Side-chain replacements in a minibinder for a rubrerythrin subfamily protein

The starting design is a 64-residue minibinder whose two helices lie against a mostly helical surface of a rubrerythrin subfamily protein from Gammaproteobacteria.

Target: MSNQQLGDFLAHSVELESEARERYLELAQAMIAHHNTDVAGFFNRMAEESRLHLEEVAEIAQDIELPGLKAWEFGWPEEESPEAVSYEAVHYRMSLRQAMLLALENERAAEKFYRSFADASSDGETRHLAAQFSAEEASHAAQLEKMLGKLPPDREHHLEEDDQPHMPE

Starting design: MTEEEKKEKKEELYKEYKEKSREFLQEMADLALQGEDADDEMKEYIKEFFSYSDEIKKKLEELD

Folding the sequences together gives this model.
């Protein structure tokens, strides 16, 4: 009867994936502008994954009344403070490893978000979809972990304090 | 209440919901990044949002 939880879940899923897509596109553009084409290509791929998730959510939601809107009519304003200040120019020379670690952190956060929804929801359909989305994010995180394991290590720059009084000979 | 007044009130409620949803997503993202020990907090926050959503649903129904 009341699928209010499903509507809430789908509305938040749209917002989550839309913000992820926009963020990845912004990062890709910043990397292109600074000739970091391998990392730009990676972020463009992550943006495409978010777009595909948005299409999946839109298909599920097309006949479901979301709170106050159809999923795609809402248009979250992007120009409010979420410009990528935390990702701004200091990272324009980021390595592919650093980019994959950033994406992995986001995928793990999305996995926990969806899992928490599954655990907190009493509606069976909401629990099922949230668990499915969580498993998809977990699979993406596992793929990123595999890719990270195959990358060569970055060049050395130690942020840890380096207390090597222990000199070699 | 006129149809125009109903429409204006519904738009206010939708805008409030959208703003709450953004705040909710930001807090959930912050909790998720804390890692292993935020799970109970995340579940409780979702339940709080469900309660808020029920209030909004009621207000919308009163306008119909």

The binder's first helix runs past target Asp8, His12 and Phe113, while its second crosses the stretch from Lys112 to Ser121 and reaches Gln4. All structures and binding effects here are computed, and none is measured. Each candidate is made from the best design so far, the incumbent, and compared with it.

Candidate 1. What comes of changing serine 53 to alanine in the second helix? Result: The replacement is predicted to weaken binding greatly. The serine hydrogen-bonds to target Gln4 and Asp8, whereas alanine has no hydroxyl and only grazes them. Binder Phe49 also leaves Asp8, and a new salt bridge from binder Asp39 to target Arg115 apparently cannot compensate.

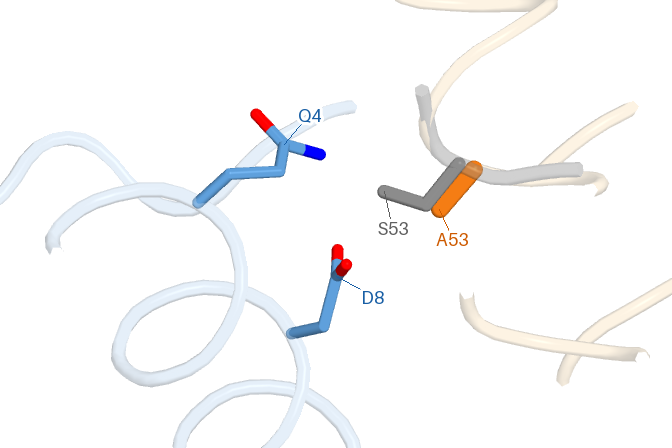
Serine 53 to alanine beside target Gln4 and Asp8, with the old side chain gray, the new one orange and target residues blue. These views use one predicted model apiece and draw its polar contacts as dashes; some don't hold up in repeat predictions, and the text doesn't count them.

Candidate 2. One turn earlier, how does phenylalanine 49 to lysine fare? Result: It is expected to hurt badly. The ring rests against target Asp8 and His12, and with lysine the binder finds no reliable placement. A flexible, charged chain is probably a poor substitute for that flat surface.

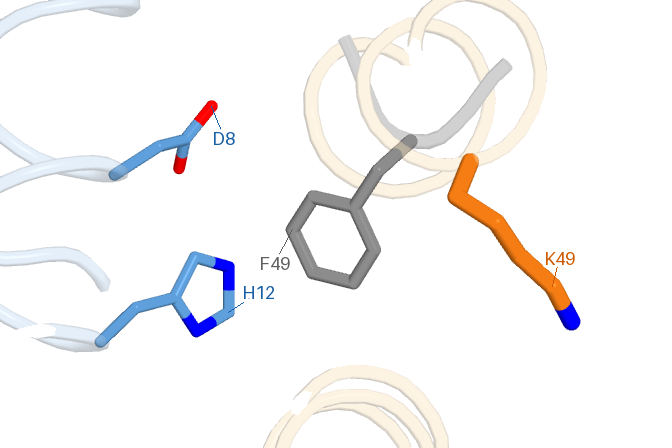
Phenylalanine 49 to lysine, overlaid on the incumbent's pose, with target Asp8 and His12.

Candidate 3. What about isoleucine 46 to arginine, midway along the second helix? Result: Affinity is expected to fall sharply. Isoleucine nestles against target Ser116, Phe117 and Ala120, while the arginine version cannot be positioned with confidence. This uncharged patch likely has little room for a long, charged group.

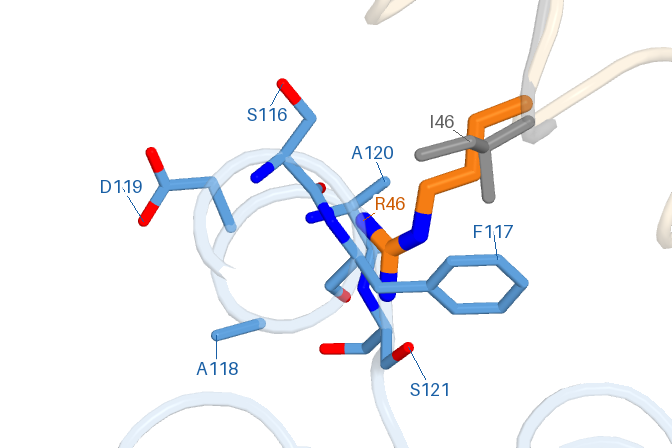
Isoleucine 46 to arginine, overlaid on the incumbent's pose, with target Ser116 through Ser121.

Candidate 4. And isoleucine 46 to proline? Result: The modelled interface deteriorates. Proline touches the same target residues, but binder Met42 loses target Ser116 and binder Lys43 loses target Asp119. Lacking a backbone NH, proline may distort the helix.

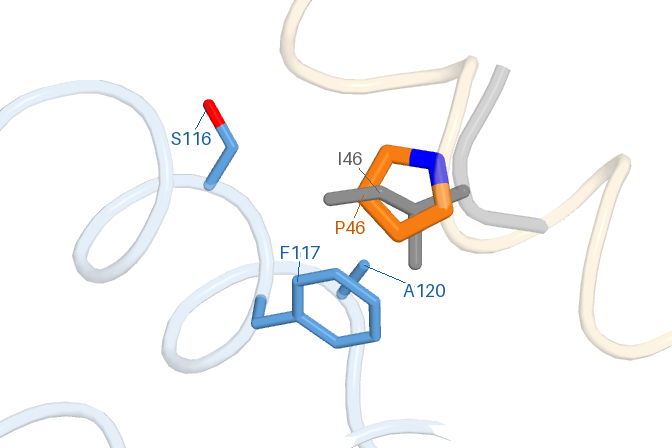
Isoleucine 46 to proline, with target Ser116, Phe117 and Ala120.

Candidate 5. What follows from serine 53 to arginine? Result: Predicted binding is much weaker. The binder shifts, and the arginine forms salt bridges with target Glu15 and Glu19 in place of serine's bonds to Gln4 and Asp8. Binder Tyr14, Ser21 and Leu33 lose their respective holds on target Gly68, His12 and Glu105, so the new charge pairs seem to cost the wider fit.

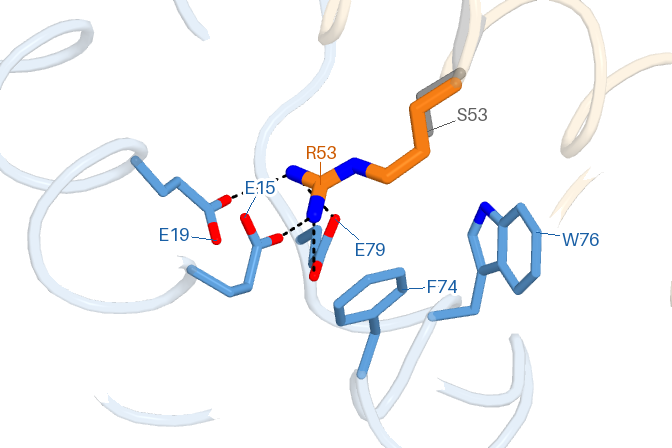
Serine 53 to arginine, with the old binder overlaid on the new pose, near target Glu15 and Glu19.

Candidate 6. In the first helix, what does tyrosine 17 to isoleucine do? Result: The modelled interface deteriorates severely. Tyrosine hydrogen-bonds to target Asp8, and with isoleucine no dependable binding arrangement emerges. The missing hydroxyl is a plausible cause, although the ring's reach and shape go too.

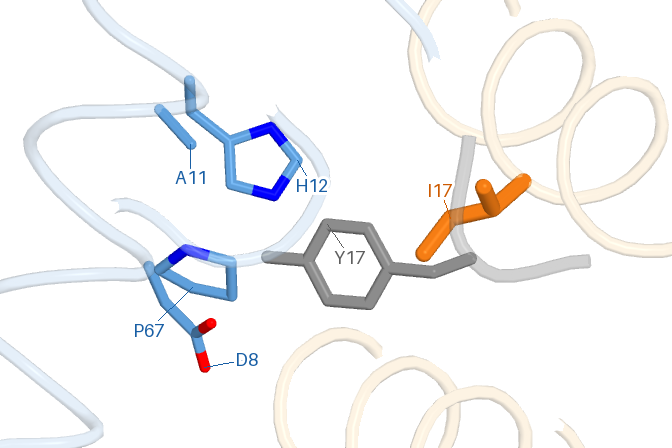
Tyrosine 17 to isoleucine, with target Asp8, Ala11 and His12.

Candidate 7. What if tyrosine 14 to arginine and lysine 18 to arginine, in the first helix, accompany serine 53 to alanine? Result: Together they are expected to reduce affinity greatly. In the incumbent, Tyr14 touches target Gly68, and Lys18 lies against target Phe74 and Trp76 while hydrogen-bonding to the Gly75 backbone. The candidate has no trustworthy pose. Since alanine 53 is very costly alone, the arginines cannot be judged.

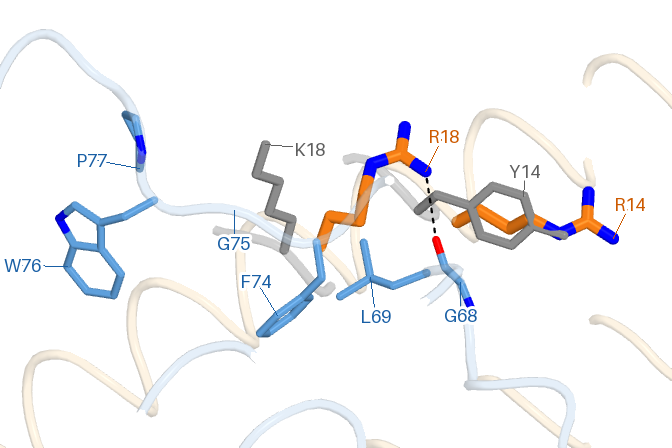
Tyrosine 14 to arginine and lysine 18 to arginine, near target Gly68, Phe74, Gly75 and Trp76.

Candidate 8. How does phenylalanine 49 to aspartate compare? Result: A large loss of affinity is predicted. The ring's packing on target Asp8 and His12 gives way to an uncertain placement. Repulsion from Asp8 could contribute, but lysine's similar outcome points to the lost ring as the shared cause.

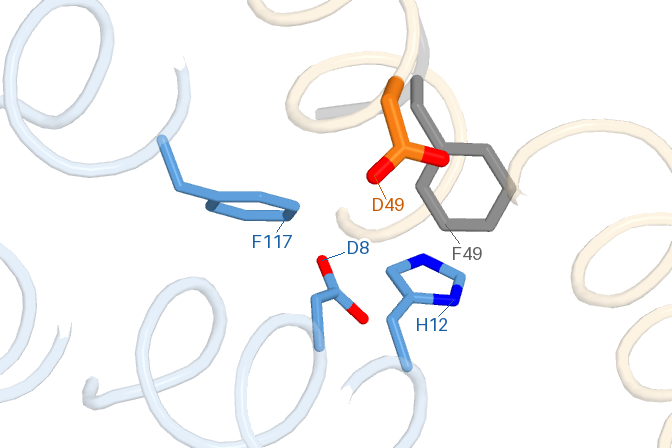
Phenylalanine 49 to aspartate, overlaid on the incumbent's pose, with target Asp8, His12 and Phe117.

Candidate 9. What happens with phenylalanine 24 to alanine, in the first helix? Result: This is predicted to weaken binding substantially. The ring contacts target His12 and Phe117, but alanine merely brushes His12, and binder Ser21 loses its hydrogen bond to that histidine. The smaller side chain probably leaves a gap between the target's rings.

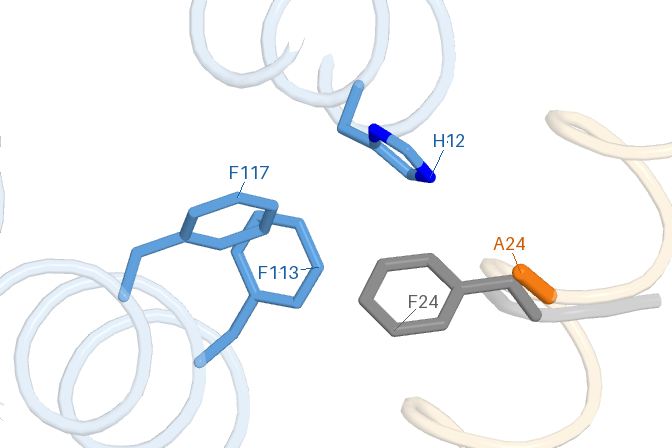
Phenylalanine 24 to alanine, with target His12, Phe113 and Phe117.

Candidate 10. Further along that helix, what of alanine 29 to lysine? Result: It is expected to help, and this candidate becomes the incumbent. Alanine has no lasting contact, whereas lysine lies against target Leu16 and forms a salt bridge with Glu19. Binder Tyr14 meanwhile leaves target Gly68. Lysine's hydrocarbon stem and charged tip suit its new neighbours, though that does not establish the source of the gain.

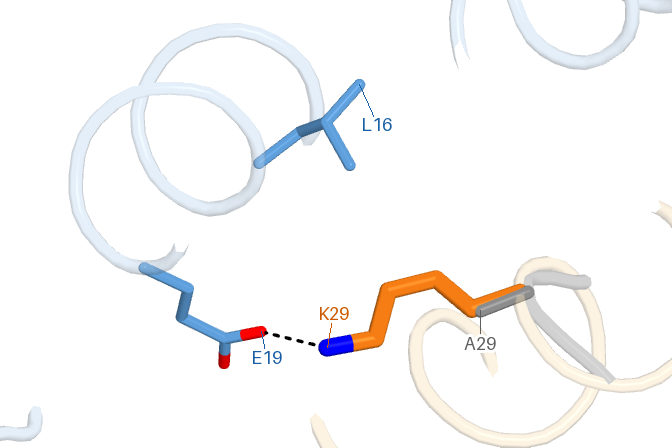
Alanine 29 to lysine, with target Leu16 and Glu19.

Candidate 11. What is the effect of phenylalanine 49 to glycine? Result: It is expected to hurt severely. No side chain remains to cover target Asp8 and His12, and the binder's position is again unresolved. Glycine can loosen a helix, but similar losses with positive, negative and absent side chains suggest that the ring itself matters.

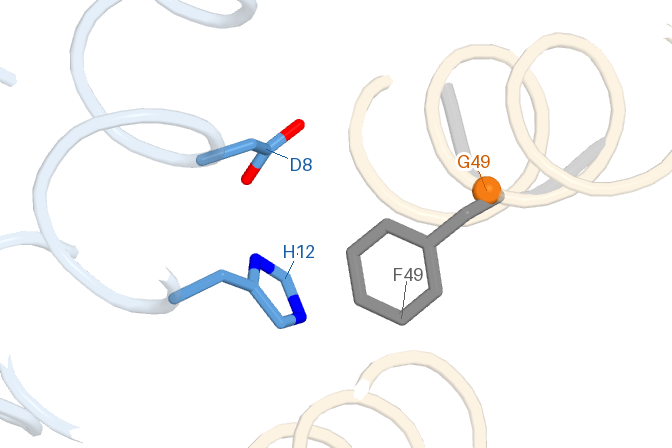
Phenylalanine 49 to glycine, overlaid on the incumbent's pose, with target Asp8 and His12.

Candidate 12. Where does isoleucine 46 to valine lead? Result: The modelled interface improves, giving a new incumbent. Valine keeps the contacts with target Ser116, Phe117 and Ala120. A backbone hydrogen bond with target Lys112 passes from binder Gly35 to Ala32, and binder Met42 leaves Ser116. These changes do not clearly explain the gain, but valine may fit more snugly, without arginine's bulk or proline's backbone strain.

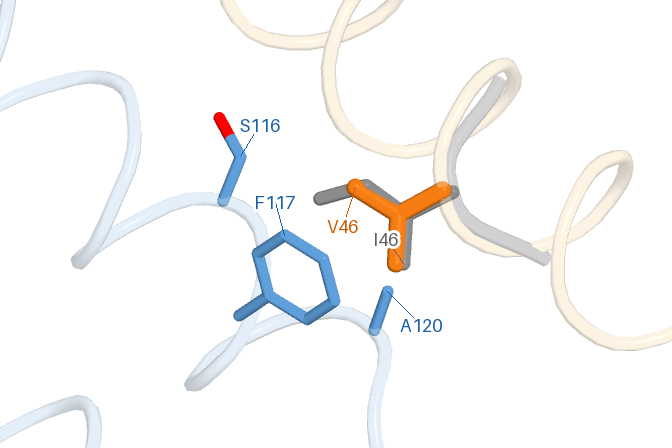
Isoleucine 46 to valine, with target Ser116, Phe117 and Ala120.

Candidate 13. What comes of leucine 25 to methionine and glutamine 26 to arginine in the first helix, with aspartate 39 to methionine in the second? Result: The set is expected to enhance affinity and is carried forward. Met25 adds target His12 to leucine's contacts with Glu15, Leu16 and Phe113, while position 26 has no steady partner before or after. Met39 settles against target Lys112, Arg115 and Ser116, where aspartate only skimmed the first two.

Binder Ala32 loses its hold on target Lys112, and binder Glu36 now packs there, pairing with target Arg115 but approaching the like-charged Glu111. Flexible methionines may mould well to these surfaces, but no single replacement can be credited.

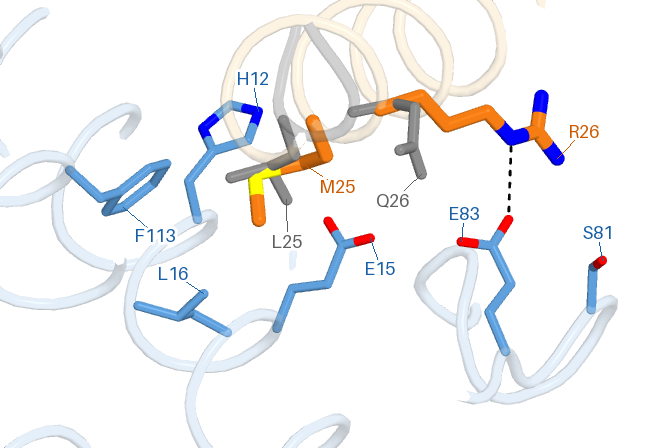
Leucine 25 to methionine and glutamine 26 to arginine, with target His12, Glu15, Leu16 and Phe113.

Candidate 14. Near the end of the second helix, what does leucine 60 to alanine do? Result: Predicted binding is essentially unchanged, and the incumbent stays. Neither side chain steadily touches the target, which probably explains the tolerance.

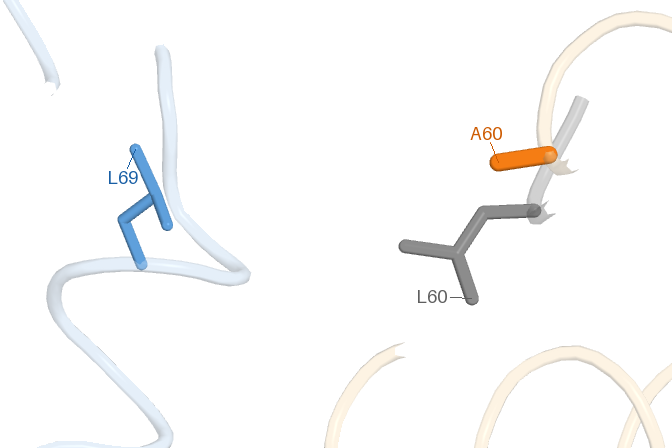
Leucine 60 to alanine, with target Leu69.

Candidate 15. And lysine 57 to aspartate, one turn earlier? Result: It is expected neither to help nor to hurt, so lysine remains. Both residues touch target Gln4, suggesting that charge matters little here. Binder Tyr14 gains target Lys70 and Ala71, and binder Tyr17 gains Ala71, without evident benefit.

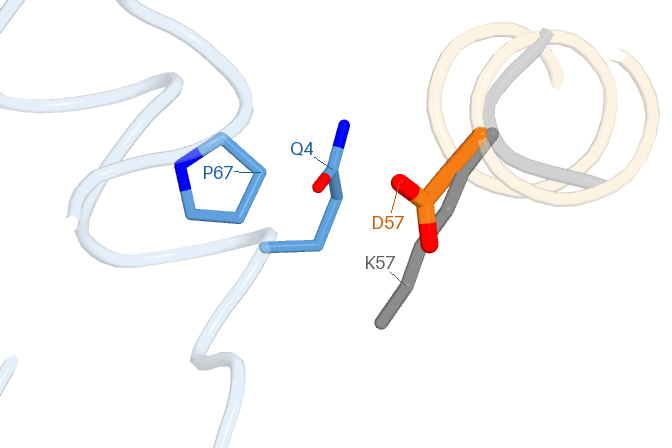
Lysine 57 to aspartate, with target Gln4 and Pro67.

Candidate 16. How does lysine 29 to serine fare? Result: The modelled interface holds about level, and the incumbent stands. Serine gives up the salt bridge to target Glu19 and finds no regular partner. The bridge therefore looks dispensable in this design, and it is a doubtful explanation for lysine's earlier gain.

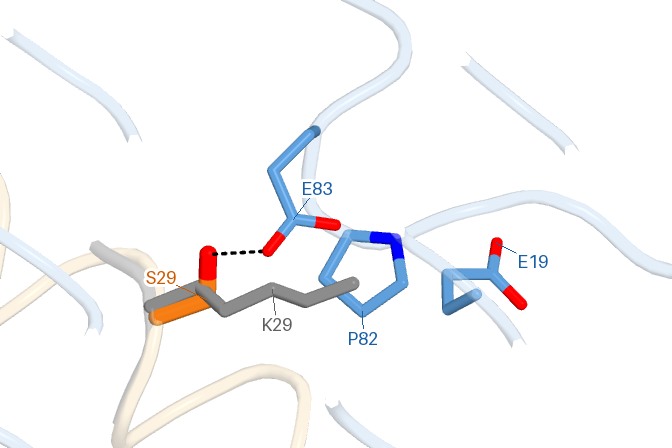
Lysine 29 to serine, with target Glu19, Pro82 and Glu83.

Candidate 17. What about arginine 26 to glutamine and methionine 28 to isoleucine in the first helix, with methionine 39 to tryptophan? Result: The combination is predicted to weaken binding and is not kept. Position 26 still lacks a partner, and Ile28 retains methionine's contact with target Phe113. Trp39 keeps target Lys112 and Arg115 but loses Ser116.

Binder Ala32 regains its backbone bond with target Lys112, while binder Glu36 parts from target Glu111, Lys112 and Arg115. The rigid tryptophan may fit less well, but its effect is not isolated.

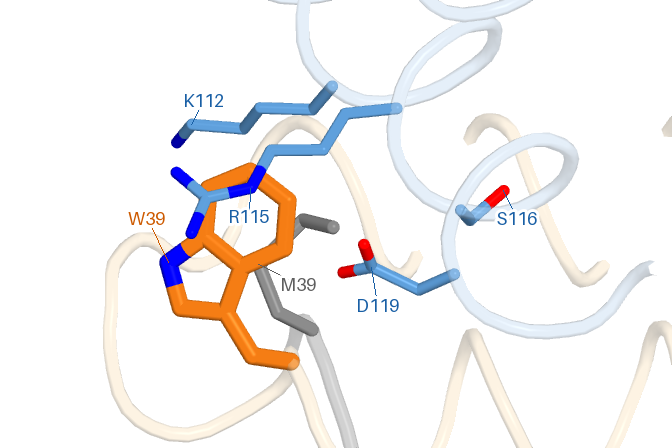
Methionine 39 to tryptophan, with target Lys112, Arg115, Ser116 and Asp119.

The best design is candidate 13, which is predicted to bind far more strongly than the start, through a confidently modelled interface. It carries Met25, Arg26, Lys29, Met39 and Val46.

Final design: MTEEEKKEKKEELYKEYKEKSREFMREMKDLALQGEDAMDEMKEYVKEFFSYSDEIKKKLEELD

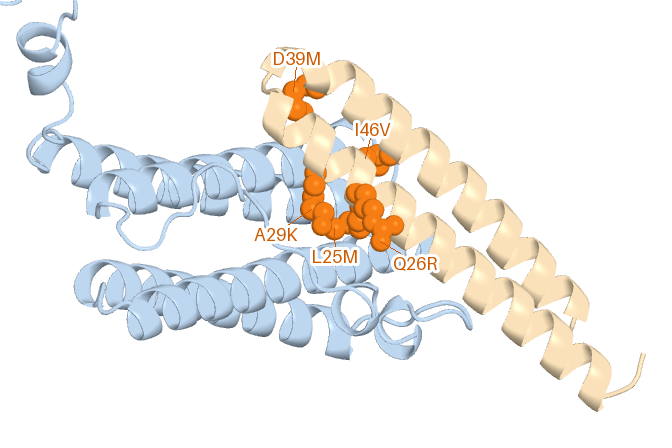
The final complex, with the target pale blue, the binder pale orange and side chains that differ from the start as orange spheres.

What does this target want? The predictions favor aromatic rings at binder positions 24 and 49, against target His12 and Phe117 and against Asp8 and His12, respectively. They also favor hydroxyl-bearing partners for target Asp8: Tyr17 and the small Ser53, which reaches Gln4 too. Binder position 46 does best with compact, nonpolar valine against target Ser116, Phe117 and Ala120.

The binder's methionines at 25 and 39 are favored only as a set with Arg26. Lysine or serine serves at position 29, and positions 57 and 60 tolerate the replacements tried. The predictions argue against removing those rings or hydroxyls, putting arginine or proline at 46, or gaining a salt bridge at the expense of the overall fit.